Student: What is the target, and where does the binder sit?

Tutor: It is an ABC transporter domain-containing protein from the Terrabacteria group. A 92-residue minibinder lies along its exposed strands and neighbouring loops. All structures here are computed, and each substitution's effect is inferred from those predictions rather than measured.

Student: Here is the target: MAPQLQIQDLVKVYPGGTRAVDGVSLDIQRGEFVVLIGLSGSGKSSLLRCINRLVEPTSGRIVFDGGDVTRANGPELRRIRRRIGMIFQSFNLVRRTSVLSNTLSGRLGYRSTWRTIASQPSQDDIAAAFENLGRVGIADKAYARADALSGGQQQRVGIARALMQHPDIMLADEPVASLDPAH

And the starting binder: MSSSSSRGSRISFEFSPSASPEERRKVREFARKFEAALRKKYPDASLDINVRKNGDNWILKARVDRKLRYIVDFPLDNAEEVMRQVEKLLSR

The two are predicted to dock like this:
């Protein structure tokens, strides 16, 4: 099978000559969940931004489902971005509601309005939420309030929430927090 | 057992010919520690680890049972701190 996301000899050189991404090749299959670990502002960050085309690569090619991401127009790119889940590791959980409710809210950006989803989850949605919480190892906390969790546990809820949108692949950004304190 | 940590493990490196012995040693040490941490988390999995230079940093790609699961970007001058954070992450 051809990989769903292919990164081919990707290079990013910033003004001043820094080669933040230096000929990186990488294949990601449908259904893979990849955790990216490293310093903020590092080559990892530039790689993620190039994949999502927040930053234009200097050279190389990014292919998704046979389509060229590096040359995609606006509508194409928005469609691709929805299918490549990028997970920020923290925060935006509704602190005073349950883990389960936070996870269920992940349905909002996919195919319906937040009011419809928030008021009437189906049994299929509830089952999917528990499945996703199980995949991240926190289903036993489903009924706990989000603010009762450790930061690492809250990150797991964020992942479970993102999975509710059924992305084709997942890229989780896991920065090394002790090296880059927030300004 | 002569093949303990290496059963179902593969670690490969893409060094340029100009990489210094000290640079090679530090990169190999990081990869060995990463493999050990993965083996602890996935005792029975096949592990495939590839490490290459990326600008001033290094990139480690790790496959667990043939699926890409981890990409680690690390500088050599701060590699121990990155490894400590990796060990915390994987011990969860």
């Amino acid at each position: 099978m051809a990989p769903q996301l292919q990164i081919q000899d990707l290079v990013k050189v910033y003004p001043g000559g820094t080669r933040a991404v230096d000929g990186v090749s990488l294949d990601i299959q449908r259904g893979e969940f990849v955790v990216l670990i490293g310093l903020s502002g590092s080559g990892k960050s530039s790689l993620l931004r190039c994949i999502n085309r927040l930053v234009e690569p200097t050279s190389g090619r990014i292919v998704f489902d046979g389509g060229d991401v590096t040359r995609a127009n606006g509508p194409e790119l928005r469609r691709i971005r929805r299918r490549i889940g990028m997970i920020f590791q923290s925060f935006n959980l509704v602190r005073r509601t349950s883990v389960l409710s936070n996870t269920l809210s992940g349905r909002l950006g996919y195919r319906s309005t937040w009011r419809t989803i928030a008021s009437q989850p189906s049994q299929d949605d509830i089952a999917a939420a528990f499945e996703n919480l199980g995949r991240v190892g926190i289903a036993d906390k489903a009924y706990a309030r989000a603010d009762a969790l450790s930061g690492g546990q809250q990150q797991r809820v964020g992942i479970a929430r993102a999975l509710m949108q059924h992305p084709d692949i997942m890229l989780a950004d896991e920065p090394v927090a002790s090296l880059d304190p927030a300004h | 057992m002569s093949s303990s940590s290496s059963r179902g493990s593969r670690i490969s490196f893409e060094f340029s010919p100009s990489a210094s012995p000290e640079e090679r040693r530090k990169v190999r040490e990081f990869a060995r520690k990463f493999e050990a941490a993965l083996r602890k988390k996935y005792p029975d999995a096949s592990l495939d680890i590839n490490v290459r230079k990326n600008g001033d940093n290094w990139i480690l790609k790790a496959r667990v049972d043939r699926k890409l699961r981890y990409i680690v970007d690390f500088p050599l001058d701060n590699a121990e701190e990155v490894m400590r954070q990796v060990e915390k992450l994987l011990s969860r």

The binder's Leu89, in its second helix, rests against target Ile37 and Glu174. Could L89I boost affinity?

Tutor: No, predicted binding stays level. Isoleucine keeps the Ile37 contact, so losing Glu174 apparently costs little. The starting design remains the running best.

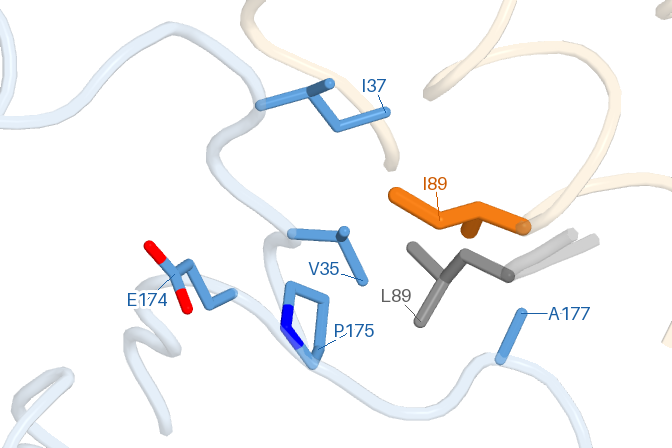
L89I near target Ile37 and Glu174, with the old side chain gray, the new one orange and target residues blue. Dashes in these pictures mark polar contacts in a single prediction; a bond that most other predictions lack is treated as absent in the text.

Student: In the binder's fourth strand, Tyr70 touches target Val35, while Ile71 touches Leu26, Val34 and Leu36 and pairs backbones with Val35 and Ile37. Helical Gln85 meets target Val176. Does Y70K+I71F+Q85H strengthen or weaken the complex?

Tutor: It is predicted to weaken it greatly, leaving no reliable binding arrangement. Charge and extra bulk may disrupt this hydrophobic stretch, but no single substitution can be blamed.

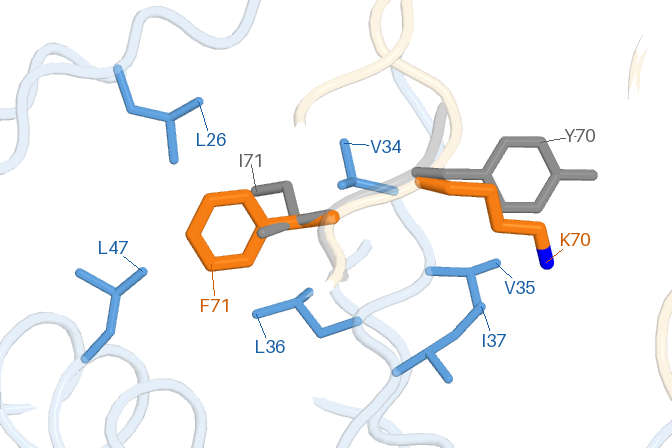
Y70K and I71F, laid onto the earlier pose, near target Leu26, Val34, Val35 and Leu36.

Student: Arg52, in the binder's second strand, hydrogen-bonds to the backbone of target Asp22. Does R52Y improve recognition?

Tutor: No, predicted recognition worsens. Tyrosine only grazes target Ser25, and binder Asp73 loses hydrogen bonds to target Ser42 and Gly43. The phenol may fit poorly here.

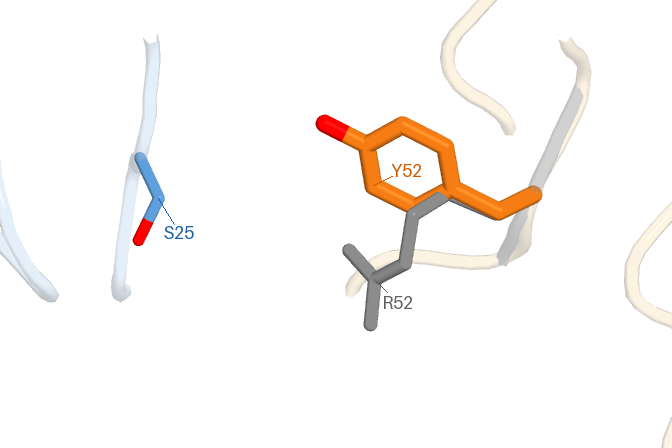
R52Y near target Ser25, with the old binder laid onto the new pose.

Student: R52L+K67I+Y70W changes Arg52 again, along with Lys67, which brushes target Glu32, and Tyr70, against target Val35. Should I expect a boost?

Tutor: No, expect a steep decline, with no dependable pose. Tryptophan may crowd the paired strands, though its effect is not isolated.

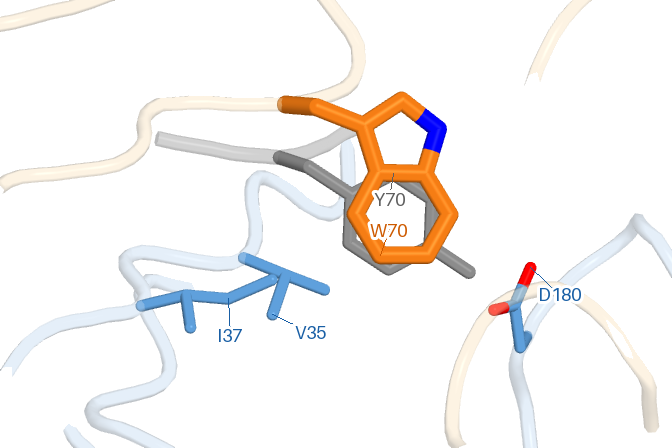
Y70W near target Val35, Ile37 and Asp180.

Student: Binder Leu68, in the fourth strand, touches target Val34 and bonds through its backbone to Glu32. Helical Glu81 and terminal Arg92 lack steady contacts. Would L68M+E81K+R92N change binding?

Tutor: Essentially not, by prediction. Methionine keeps leucine's contacts and also leans on Glu32, lysine reaches target Leu39, and asparagine stays unengaged. Additional contacts need not bring a gain.

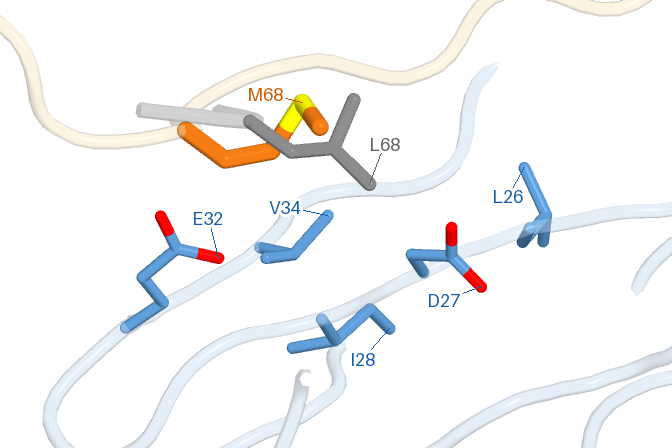
L68M near target Glu32 and Val34.

Student: Binder Asn54, in the second strand, hydrogen-bonds to the backbones of target Ala20 and Asp22. Gly55, in the following loop, skims Arg19 and Asp22. Is the N54I+G55Y variant a stronger binder?

Tutor: No, it is modelled as far weaker, with no trustworthy placement. Isoleucine's side chain cannot form those bonds, and tyrosine may strain the loop. Either could be responsible.

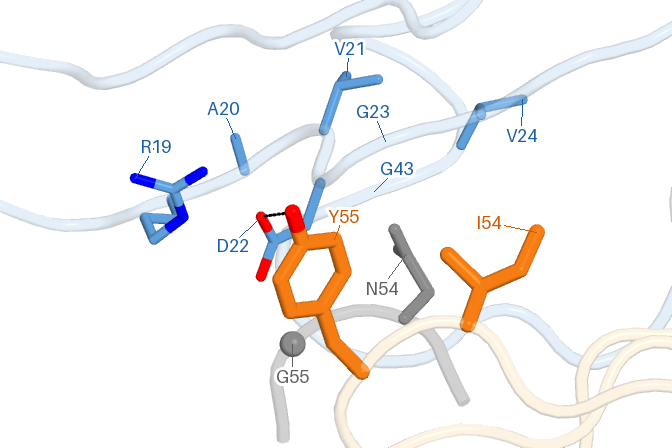
N54I and G55Y near target Arg19, Ala20 and Asp22.

Student: Arg69, in the binder's fourth strand, pairs backbones with target Val35, and Leu89 touches Ile37 and Glu174. Could R69Y+L89R boost affinity?

Tutor: No, it is predicted to reduce binding. The binder shifts: Tyr69 meets target Leu26 and Val34 and pairs additionally with Phe33, while Arg89 moves to Pro175. Despite a new salt bridge from binder Arg63 to target Glu32, displacing binder Leu68 and leaving Ile37 may cost more than is gained.

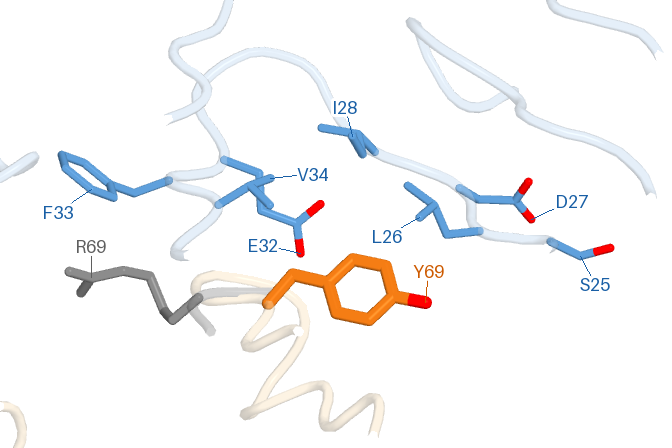
R69Y near target Leu26, Phe33 and Val34.

Student: R52D+R92N replaces the arginine bonded to target Asp22 and the unengaged terminal one. Does it strengthen or weaken the complex?

Tutor: Neither, in the prediction. Both new residues lack steady contacts, so Arg52's bond seems dispensable. Binder Val82 gains target Gly38, while Asn54 loses its Asp22 bond. Asp73 loses the same bonds as with R52Y, so their loss alone hardly explains that decline.

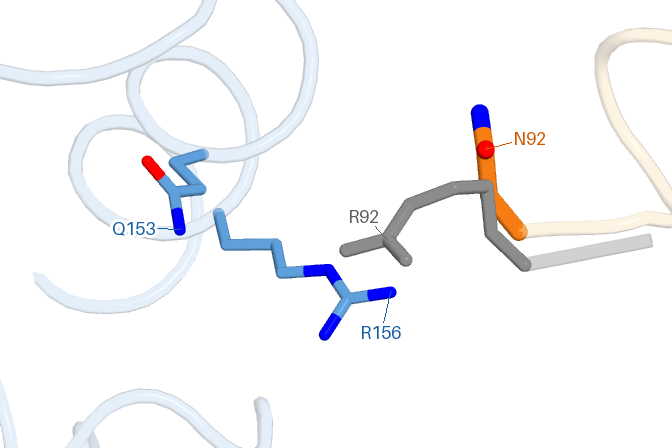
R92N near target Gln153 and Arg156.

Student: Ile59, in the binder's third strand, only just reaches target Val24. Does I59M improve recognition?

Tutor: Yes, predicted recognition improves, making this the running best. Methionine settles against Val24, probably because its longer, flexible chain closes a hydrophobic gap. The gain comes despite binder Asp73 losing its bond to target Ser42.

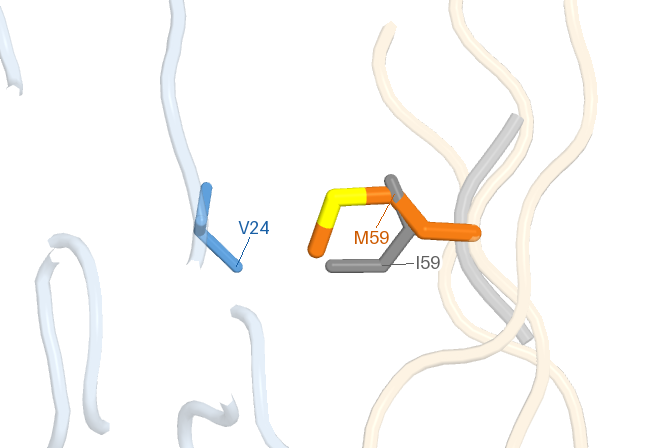
I59M beside target Val24.

Student: In this design, binder Glu81 lies against target Leu179. Should I expect E81D to boost binding?

Tutor: No, expect a decline. Aspartate makes no steady contact, the binder shifts, and its Arg52 and Asn54 lose bonds to the target's Ala20–Asp22 stretch. With charge unchanged, shorter reach is a plausible cause, consistent with the long lysine tolerated earlier.

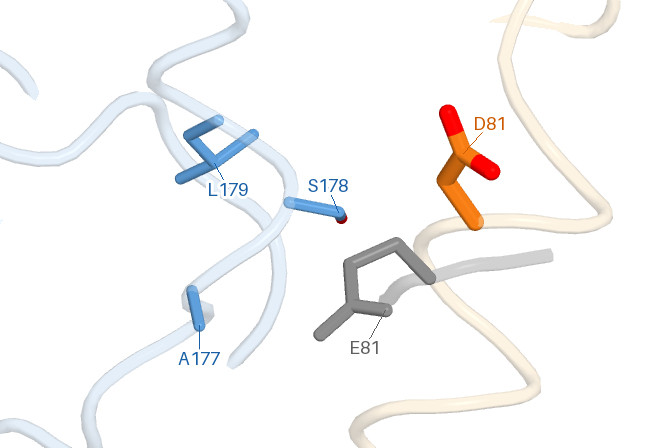
E81D near target Ser178 and Leu179.

Student: Binder Arg52 now bonds to the backbones of target Asp22 and Gly23, while Asp77, in a loop, has no lasting contact. Would R52F+D77K change binding?

Tutor: Yes, it is predicted to bind more strongly and becomes the running best. Phenylalanine joins Met59 on target Val24, and binder Asp73 gains a bond to target Lys44's backbone. Lys77 stays unengaged. Hydrophobic cover is a plausible reason, but the substitutions are not separated, and tyrosine fared worse here before Met59 was present.

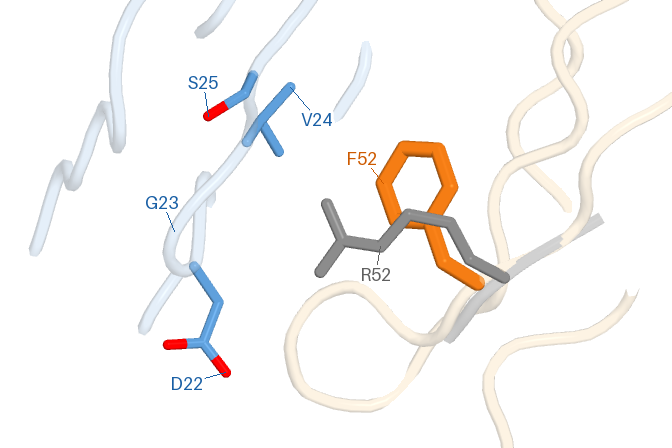
R52F near target Asp22, Gly23 and Val24.

Student: Binder Gly55 now bonds through its backbone to target Asp22, and Arg63, in the third strand, grazes Asp27. Is the G55Y+R63L variant stronger than the running best?

Tutor: No, it is predicted to be weaker. Tyrosine lies against target Arg19 and Asp22 without that bond, and leucine finds no steady partner. Other contacts reshuffle, with binder Ile71 leaving target Leu36. The loop may prefer glycine, though R63L could contribute.

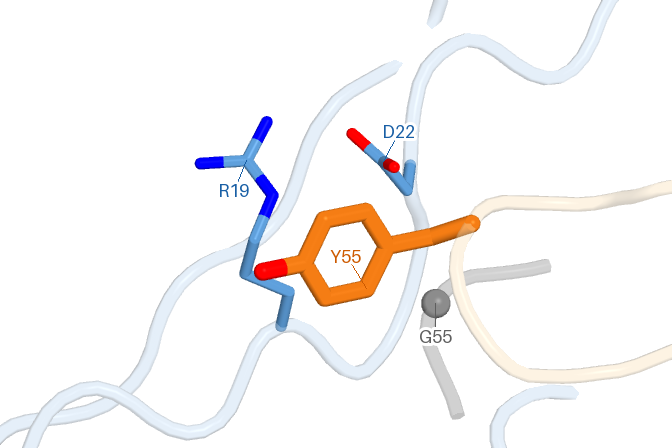
G55Y beside target Arg19 and Asp22.

Student: On the binder's second helix, Gln85 touches target Val176, Lys88 has no steady partner, and Leu89 now touches only Glu174. Could Q85G+K88E+L89I boost affinity?

Tutor: Yes, it is expected to boost binding, and this becomes the running best. Isoleucine contacts both target Ile37 and Glu174, glycine scarcely meets Val176, and glutamate stays unengaged. Removing bulk may let the helix seat better. L89I alone was neutral in the starting design, so it cannot simply take the credit.

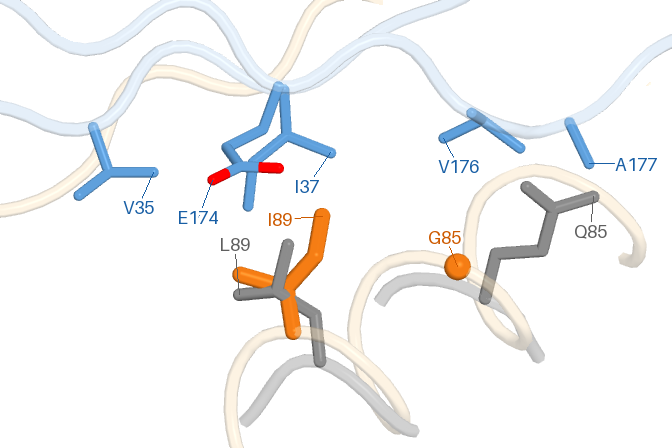
Q85G and L89I near target Ile37, Glu174 and Val176.

Student: G55Q+R66I+Y70M changes the glycine bonded to target Asp22, a loop arginine brushing Glu32, and the tyrosine on Val35. Does it strengthen or weaken the complex?

Tutor: The prediction is a sharp weakening, with a shifted pose. Glutamine bonds to target Arg19 instead, methionine moves to Ile37, and isoleucine still only brushes Glu32. Every variant replacing Gly55 or Tyr70 has fared worse, suggesting both matter, although neither was changed alone.

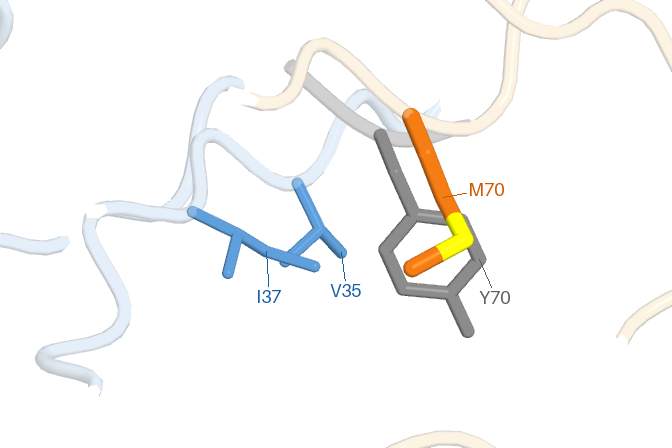
Y70M near target Val35 and Ile37.

Student: Asp73, in the binder's fourth strand, pairs backbones with target Ile37. It also hydrogen-bonds to Ser42 and the backbones of Gly43 and Lys44. Does D73N improve recognition?

Tutor: No, predicted recognition worsens. Only the Ile37 pairing survives. Asparagine is similar in size but neutral, so this site probably wants a negative charge to accept hydrogen bonds from its backbone amides.

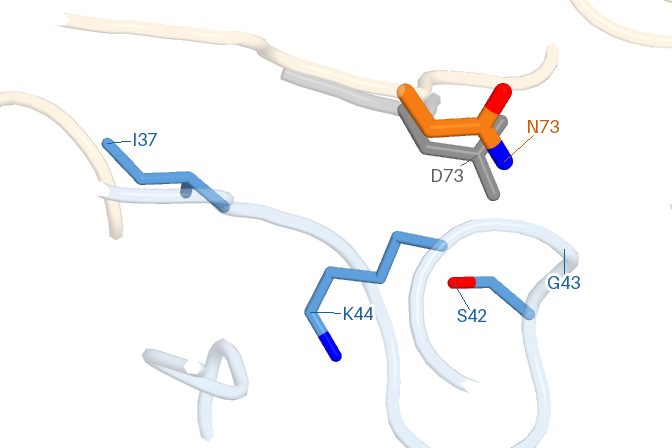
D73N near target Ile37, Ser42, Gly43 and Lys44.

Student: Binder Ile71 still touches target Leu26, Val34 and Leu36 while pairing with Val35 and Ile37. Should I expect I71M to boost binding?

Tutor: No, expect no change. Methionine keeps the pairing and Leu26, trading Val34 and Leu36 for Leu47. Binder Lys61 and Leu68 also reach Leu26, while Arg92 loses a bond to target Gln155. The patch seems to accept either aliphatic shape.

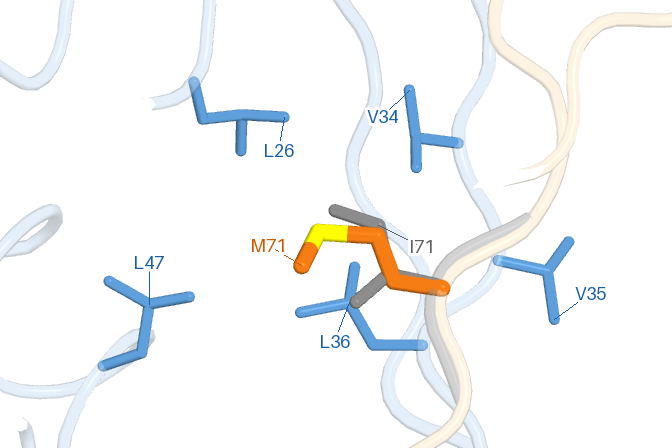
I71M among target Leu26, Val34, Leu36 and Leu47.

Student: Arg66, in a binder loop, makes only glancing contact with target Glu32. Would R66K change binding?

Tutor: No, predicted binding is essentially the same. Lysine keeps the positive charge and the glancing contact, so the interface probably changes little.

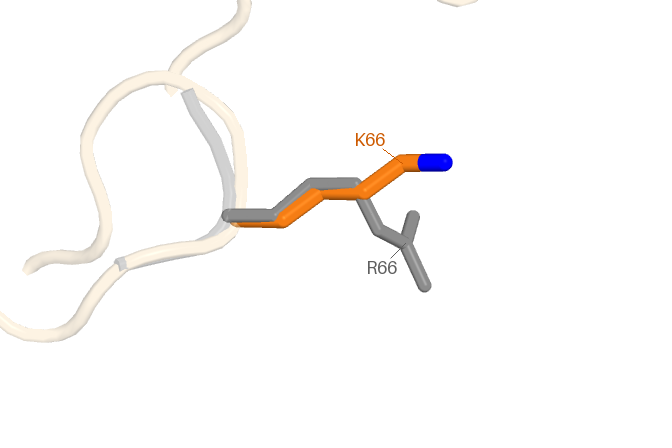
R66K, with no target residue close enough to be drawn.

Student: Which design is best overall?

Tutor: The one carrying R52F+I59M+D77K+Q85G+K88E+L89I. It is predicted to bind far better than the start, with a confidently modelled interface.

Its sequence is: MSSSSSRGSRISFEFSPSASPEERRKVREFARKFEAALRKKYPDASLDINVFKNGDNWMLKARVDRKLRYIVDFPLKNAEEVMRGVEEILSR

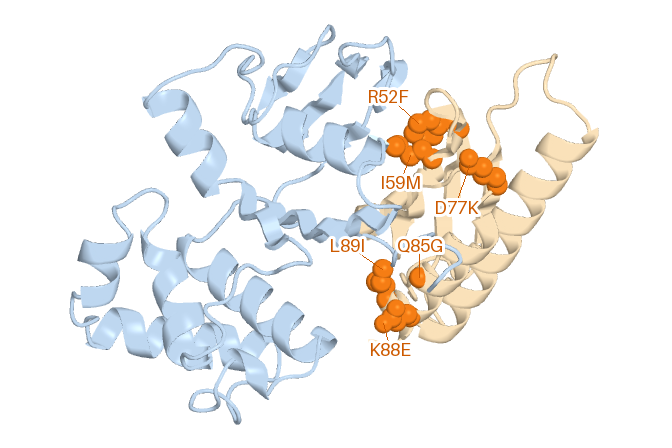
The final complex, with the target pale blue, the binder pale orange and side chains differing from the start as orange spheres.

Student: What does this target want from a binder?

Tutor: The predictions favor a strand whose positions 69, 71 and 73 pair backbones with target Val35 and Ile37. Hydrophobic side chains line it: Leu68, Tyr70, isoleucine or methionine at 71, and Val72. Position 73 wants aspartate, facing target Ser42 through Lys44.

Target Val24 favors hydrophobic cover from binder Met59, probably helped by Phe52. Nearby, binder Asn54 and Gly55 supply hydrogen bonds to target Ala20 and Asp22. On the helix, the favored combination has Val86 and Ile89 against target Ile37, with enough length at 81 to reach Leu179.

The predictions discourage neutralizing Asp73, shortening Glu81 or placing tyrosine at 52. On less direct evidence, they also discourage replacing Tyr70 or disturbing Asn54 and Gly55.